# Side-chain replacements in a minibinder against a CBS domain protein

The target was a CBS domain protein from Actinomycetes.

Target sequence: MTEQPATLLPPDPAVVGRTLAGRTVADAMLHHPKVHDHTVSVAELQDLFLNVHVHAALIVDPARRLLTIVERADLTSAAPSPAHALGRLDGRTTHPTADLVEVWGLMVDQGRRRLAVVDDSGTLLGLLALKRSRLGFCSDAGVLARRRERRGEQPSA

Starting binder: NSKEKEEEFKKKVKKILKKNKFNSEEYDKRMDEVFELVIEYAKESGSEFYKKLYKIYKILDNYDNFEDYESPEELTEEILEVLK

Co-folded model of the target and the binder:
């Protein structure tokens, strides 16, 4: 009996809500999202978005201030020379001290899966990533475990 | 029985995943379909099949740096490998 886990799929939303209560965005964010420096070209972003798994590009300056977030739809016809002139921050960021349960509710209601986490100085601190189930957030530990599992199952080149 | 349910699940997943070629929105929608099938079959499965379903759930539910995949086939192959 003790060998069968009581873990149910999907997790109980009330339990998930209790684990998020009293926490901030900073407590749940990923700390190492991929970024692009301010010199990235529109052509380079267009090539990036050929990968069906890529949904957004975070563009930072040398001080790691977030200049913009470019989503696939932002790459339409007119293309300013620097890619950091595309996209927008509005509706795509949150603050590290924001209440996690409140931000969770907003993301579910808006259908938003990812928010960049920036402080008052505009510095990119991380990425808040909602799980596919919408029942919590992806963690650095979970990302690392997945990478290790993938390496262990892939044949040598 | 549990063996029949597992074979039924495999056929449905393979049908869904063979259609994942067009764009990121259609691809992600097809993965949502697989995710919902995992939840459906987890409710009634035996312990060995449940372990496979749980693995697929974890693969699809967590942020796994989708940008590390170079093609849609890599994630598809990972899911199908669990079902072998």
């Amino acid at each position: 009996m003790t060998e069968q886990p009581a873990t149910l799929l999907p997790p109980d939303p009330a339990v998930v809500g209790r684990t998020l209560a009293g926490r901030t965005v900073a407590d749940a964010m990923l700390h190492h999202p991929k970024v692009h420096d301010h010199t990235v070209s529109v052509a380079e972003l267009q090539d990036l978005f050929l990968n069906v798994h890529v949904h957004a590009a975070l563009i930072v300056d040398p001080a790691r201030r977030l200049l913009t977030i470019v989503e696939r739809a932002d790459l339409t016809s007119a293309a300013p020379s620097p890619a950091h002139a595309l996209g927008r921050l509005d509706g795509r960021t949150t603050h590290p001290t924001a209440d996690l349960v409140e931000v969770w509710g907003l993301m579910v209601d808006q259908g938003r899966r990812r928010l960049a986490v920036v402080d008052d100085s505009g510095t990119l601190l991380g990425l808040l990533a909602l799980k596919r189930s919408r029942l919590g957030f992806c963690s650095d530990a979970g990302v690392l475990a997945r990478r290790r599992e993938r390496r262990g199952e892939q044949p040598s080149a | 029985n549990s063996k029949e349910k597992e074979e039924e699940f495999k056929k449905k997943v393979k049908k869904i995943l063979k259609k994942n070629k067009f764009n990121s929105e259609e691809y992600d929608k097809r993965m949502d379909e697989v995710f919902e099938l995992v939840i459906e079959y987890a409710k009634e499965s035996g312990s060995e099949f449940y372990k496979k379903l749980y693995k697929i759930y974890k693969i699809l539910d967590n942020y796994d740096n989708f940008e590390d995949y170079e093609s849609p086939e890599e994630l598809t192959e990972e899911i199908l490998e669990v079902l072998k």

All structures and binding outcomes here were predicted, and none came from an experiment.

## S to R at position 47, L to H at 60, Y to R at 69

In the binder's third helix, S47 had no lasting target contact, while L60 hydrogen-bonded through its backbone to target R132. The loop residue Y69 lay against target H53 and R150 and hydrogen-bonded to N51 and R146.

This variant was predicted to bind far more weakly. The binder shifted, R47 found no partner, and H60 still engaged target R132, but R69 only grazed N51 and R150. Trading an aromatic ring for a positive charge beside target arginines may have been costly.

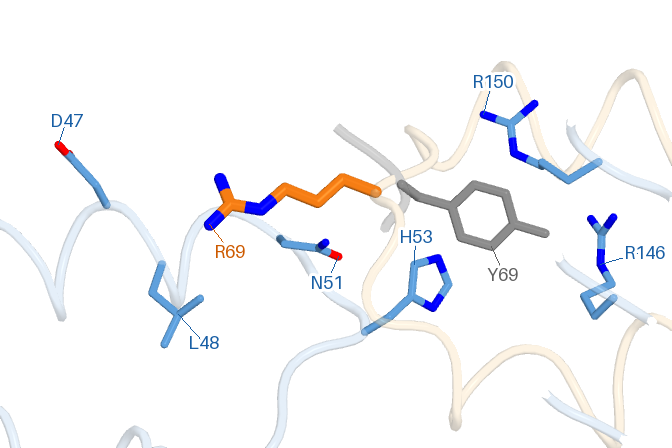
Y to R at position 69 near target N51, H53, R146 and R150, with the old side chain gray, the new one orange and target residues blue. In every panel, a dashed line is a polar contact in that particular model; the discussion ignores those that don't recur across predictions.

## E to I at position 70

The binder's loop residue E70 only brushed target N51. With isoleucine there, predicted binding was about the same, and the parent sequence stayed. I70 leaned on target R150, but the binder moved and its Y27 lost contact with target H53, so gains and losses may have cancelled.

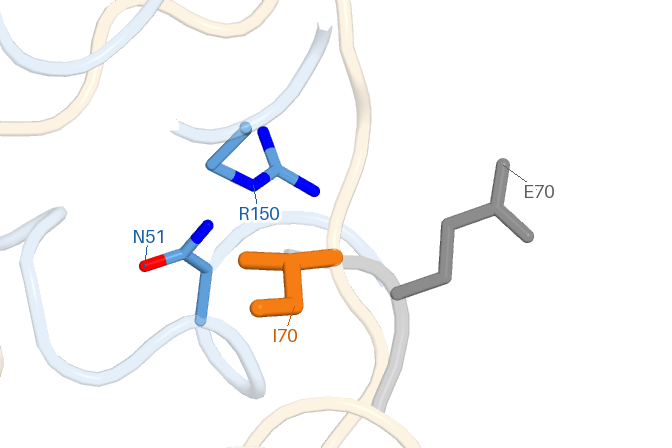
E to I at position 70, with target N51 and R150.

## Y to F at position 57, L to D at 60, F to S at 66

In the binder's third helix, Y57 rested on target L9 and the L60 backbone bonded to R132. The loop residue F66 lay against target H53.

Together, the replacements were predicted to weaken binding greatly. In a shifted pose, F57 had no consistent partner, D60 hydrogen-bonded to target S133, and S66 reached K34 and R147. These new polar contacts apparently could not offset the lost packing and backbone bonds.

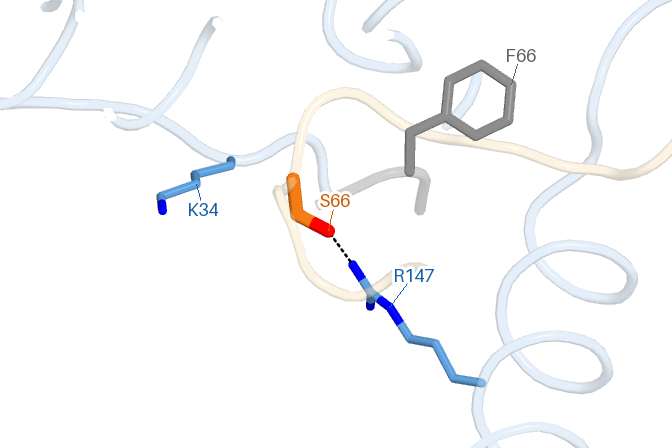
F to S at position 66 near target K34 and R147, with the old binder overlaid on the new pose.

## I to V at position 39

I39, in the binder's second helix, lightly touched target L9 and P10. Shortening it left predicted binding essentially unchanged, and the replacement was not kept. V39 settled against target P10, while binder Y63 lost some packing elsewhere. Either branched hydrophobic residue seemed adequate here.

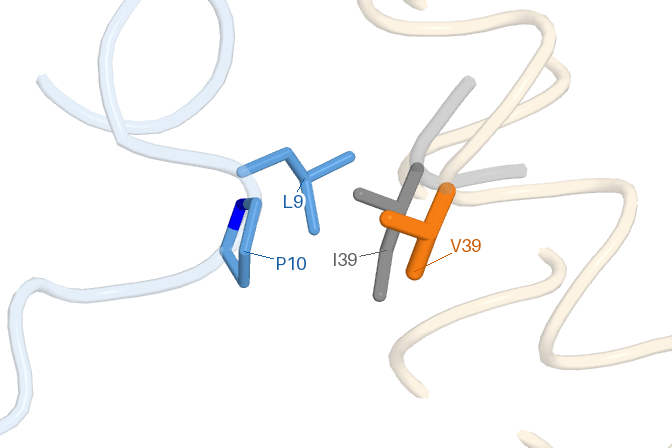
I to V at position 39, beside target L9 and P10.

## F to Y at position 35, D to Q at 61

F35, in the binder's second helix, covered target R132 and S133. D61, in the third, lay against target K131 and hydrogen-bonded to R132 and S133.

The variant was predicted to bind much more weakly, and no reliable pose emerged. Glutamine is longer than aspartate and uncharged, so it may have fitted this basic loop poorly, although the added hydroxyl at 35 could also have mattered.

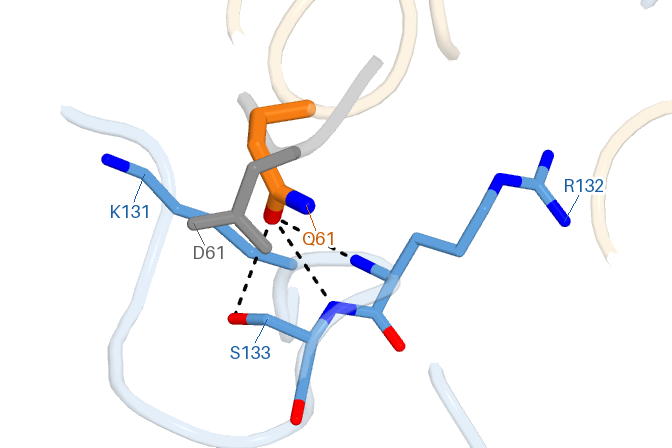
D to Q at position 61, with target K131, R132 and S133.

## Y to Q at position 27, I to D at 59, D to Q at 61

Y27, in the binder's second helix, sat against target V52 and H53. In the third, I59 touched target R146 and D61 held the K131–S133 loop.

Predicted binding was far weaker, and the binder could not be placed with confidence. Both variants containing Q61 had ended this way, which suggested that the aspartate mattered, though neither tested it alone.

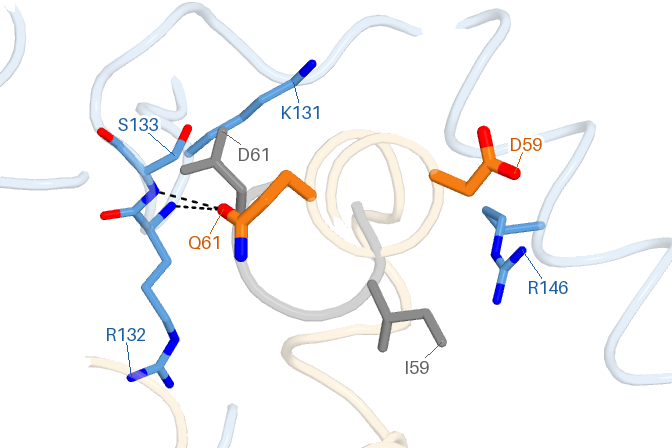
D to Q at position 61 and I to D at 59, with target K131, R132, S133 and R146.

## S to A at position 45

S45, in the loop between the binder's second and third helices, made no persistent contact with the target.

The alanine variant was predicted to bind more tightly and became the parent sequence. A45 stayed clear of the target too, and binder I59 and Y63 actually lost some packing. The contacts did not explain the gain.

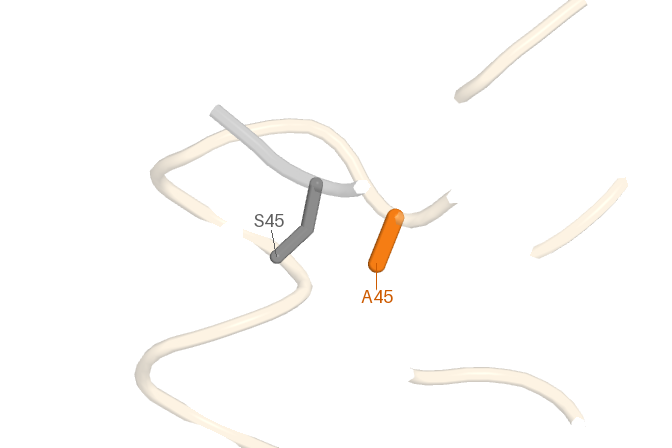
S to A at position 45, with no target residue close enough to draw.

## I to F at position 59, F to E at 66

In the updated parent sequence, I59 only skimmed target R146, and F66 lay on target H53.

Tighter binding was predicted, and both replacements were carried forward. F59 pressed against target R146, E66 met K34 and V54, and binder N62 and Y63 gained packing. An aromatic face suits arginine's flat, charged group, and glutamate complements lysine, so either replacement could have helped.

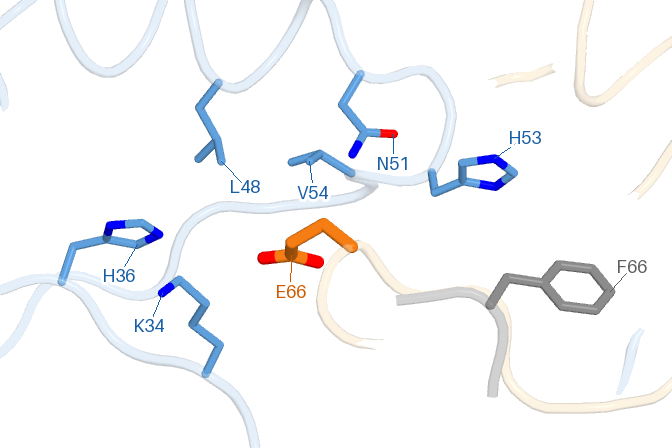
F to E at position 66 near target K34, H53 and V54, with the old binder overlaid on the new pose.

## Y to V at position 27, L to F at 53, E to R at 74

Binder Y27 contacted target V52 and H53, and binder L53, in the third helix, grazed target L8. E74, in the fourth helix, formed a salt bridge with target R150.

This combination was predicted to bind far more weakly. The pose changed: V27 touched target V52 and R72 but not H53, and F53 had no stable partner. R74 brought a positive charge close to target R150, probably turning attraction into repulsion.

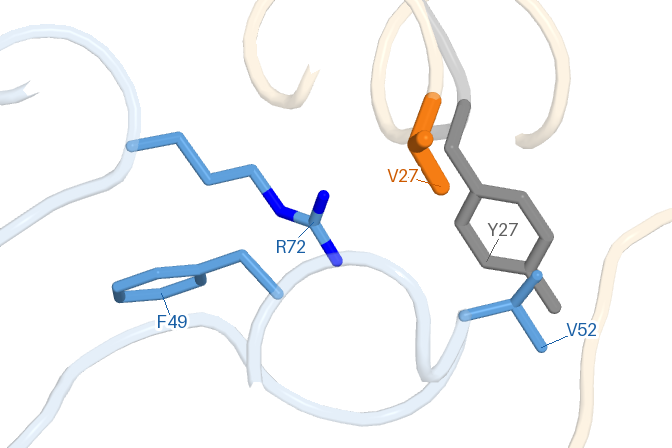
Y to V at position 27 near target F49, V52 and R72, with the old binder overlaid on the new pose.

## Y to L at position 27, E to D at 66, E to I at 78

Binder Y27 rested on target V52 and H53, and E66 on K34 and V54. E78, in the binder's fourth helix, made salt bridges with target R146 and R150.

The prediction was for weaker binding. In an altered pose, L27 scarcely reached target H53 and the shorter D66 only brushed P33 and K34. I78 still touched target R150 but could form no salt bridge. Any of these losses might have contributed.

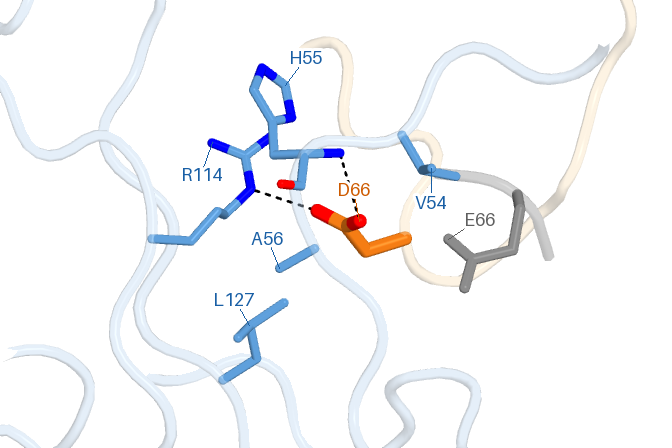
E to D at position 66 near target V54, H55 and R114, with the old binder overlaid on the new pose.

## F to I at position 59, Y to G at 69, E to I at 70

Binder F59 lay against target R146. Y69 contacted target H53 and R150 and bonded through its backbone to N51, while E70 grazed N51 and H53.

The variant was predicted to bind more weakly. As the binder moved, I59 lost target R146 and G69 kept only a faint contact with R150, although I70 engaged H53 and R150. Since I70 alone had been neutral in an earlier background, the missing aromatic rings were the likelier cause.

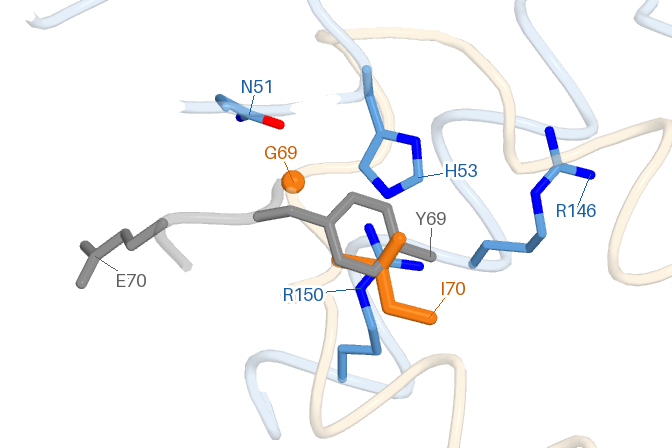
Y to G at position 69 and E to I at 70, with target N51, H53, R146 and R150.

## N to V at position 65

The binder's loop residue N65 had only glancing contact with target H53 and R147. Valine there was predicted to weaken binding. V65 found target V143, but the pose shifted and binder D61, N62 and Y63 each lost a packing contact. Asparagine tolerates backbone shapes that valine resists, so the replacement may have distorted the loop.

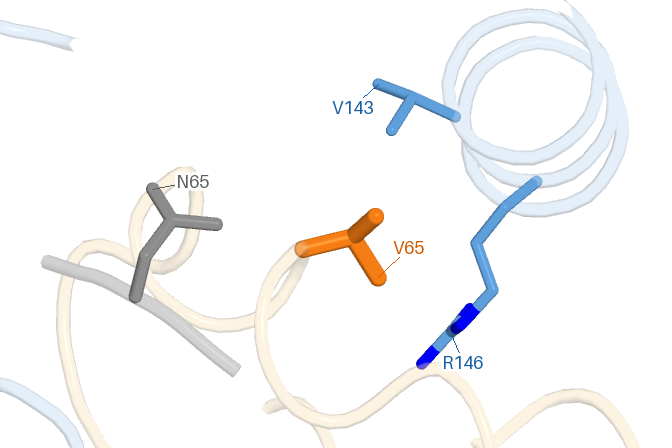
N to V at position 65 near target V143 and R146, with the old binder overlaid on the new pose.

## E to N at position 36

E36, in the binder's second helix, had no regular partner on the target. The variant was predicted to bind about as tightly as the parent sequence, which was retained. N36 made no lasting contact either, so the charge here probably mattered little.

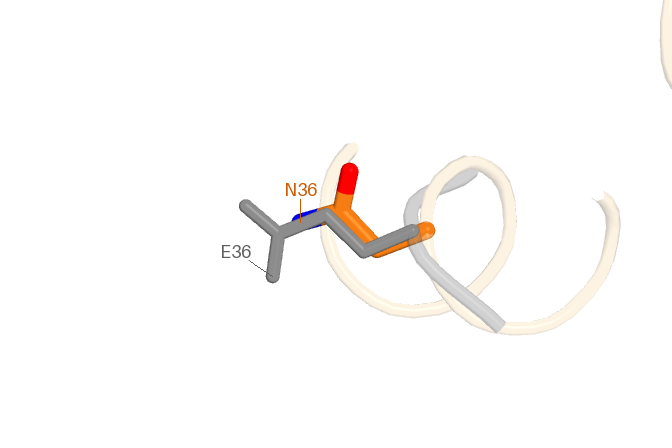
E to N at position 36, with no target residue within drawing range.

## I to L at position 16, S to P at 24, F to L at 35

I16, in the binder's first helix, lay outside the interface. In the second, S24 touched target V52 and R72 and hydrogen-bonded to the latter, while F35 covered R132 and S133.

These replacements were predicted to tighten binding, and all three entered the parent sequence. L16 remained uninvolved, P24 kept its packing without the hydrogen bond, and L35 kept both partners. Binder M31 gained contact with target R132. Proline may have steadied the start of the helix, or leucine may have fitted better at 35, but their effects were not separated.

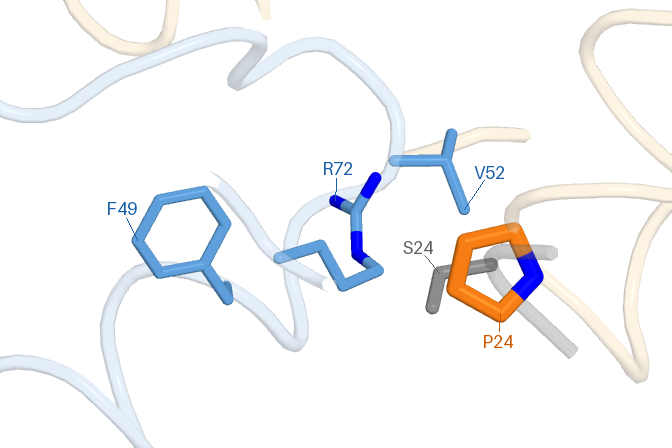
S to P at position 24, with target F49, V52 and R72.

## L to F at position 53, D to Q at 64, E to Q at 78

Binder L53 brushed target L9. The loop residue D64 hydrogen-bonded to target H53, H55 and R114 and formed a salt bridge with R132, while E78 paired with R146 and R150.

Much weaker binding was predicted. F53 still only grazed target L9. Q64 kept the backbone bond to target R114 and reached R113, K131 and C138, but lost both histidines and the salt bridge. Q78 hardly met target R150. Neutralizing two acids that faced arginines was a plausible cause.

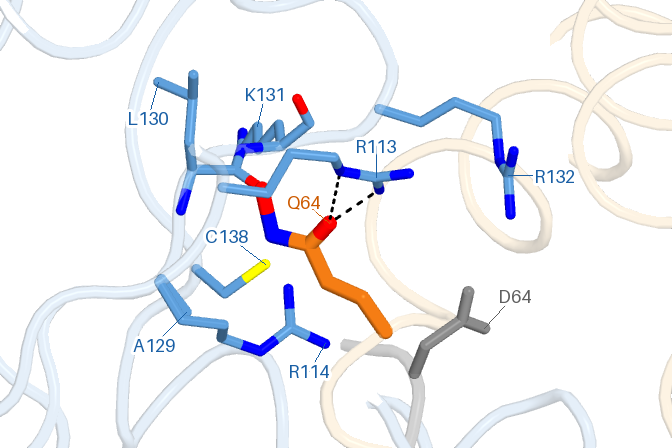
D to Q at position 64, with target R113, R114, K131, R132 and C138.

## What this target wants from a binder

The best design carried L16, P24, L35, A45, F59 and E66, and was predicted, with a confidently modelled interface, to bind far more tightly than the starting binder.

Best sequence: NSKEKEEEFKKKVKKLLKKNKFNPEEYDKRMDEVLELVIEYAKEAGSEFYKKLYKIYKFLDNYDNEEDYESPEELTEEILEVLK

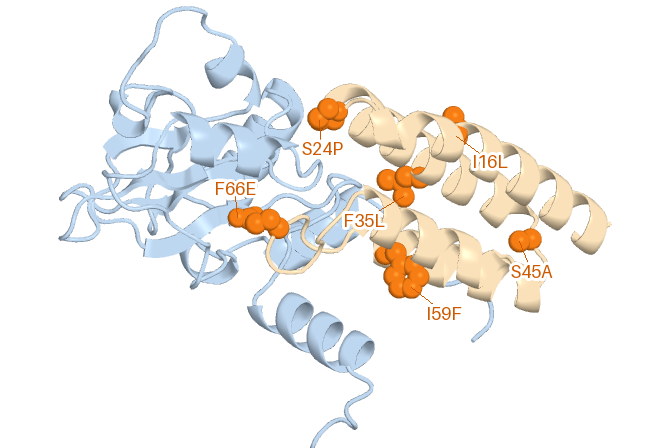
The complex, with the target pale blue, the binder pale orange and side chains that differ from the start as orange spheres.

The predictions favored acids facing the target's basic residues. Binder D28, D32, D61 and D64 engaged the loop around target R132, E66 paired with K34, and D68, E74 and E78 met the helix bearing R146, R147 and R150.

They also favored aromatic packing: binder Y27 on target V52 and H53, F59 on R146, Y69 on H53 and R150, and Y63 among L30, L127 and V143. Binder Y50, Y54 and Y57 gathered around target L9, while the nonpolar P24 and L35 covered V52 and R132, respectively.

The modelled results argued against positive charges near target R150, glutamine in place of binder D61 or D64, loss of the rings at 27 or 69, and valine at 65. Only the last was tested alone, so the others remain inferences from combined replacements.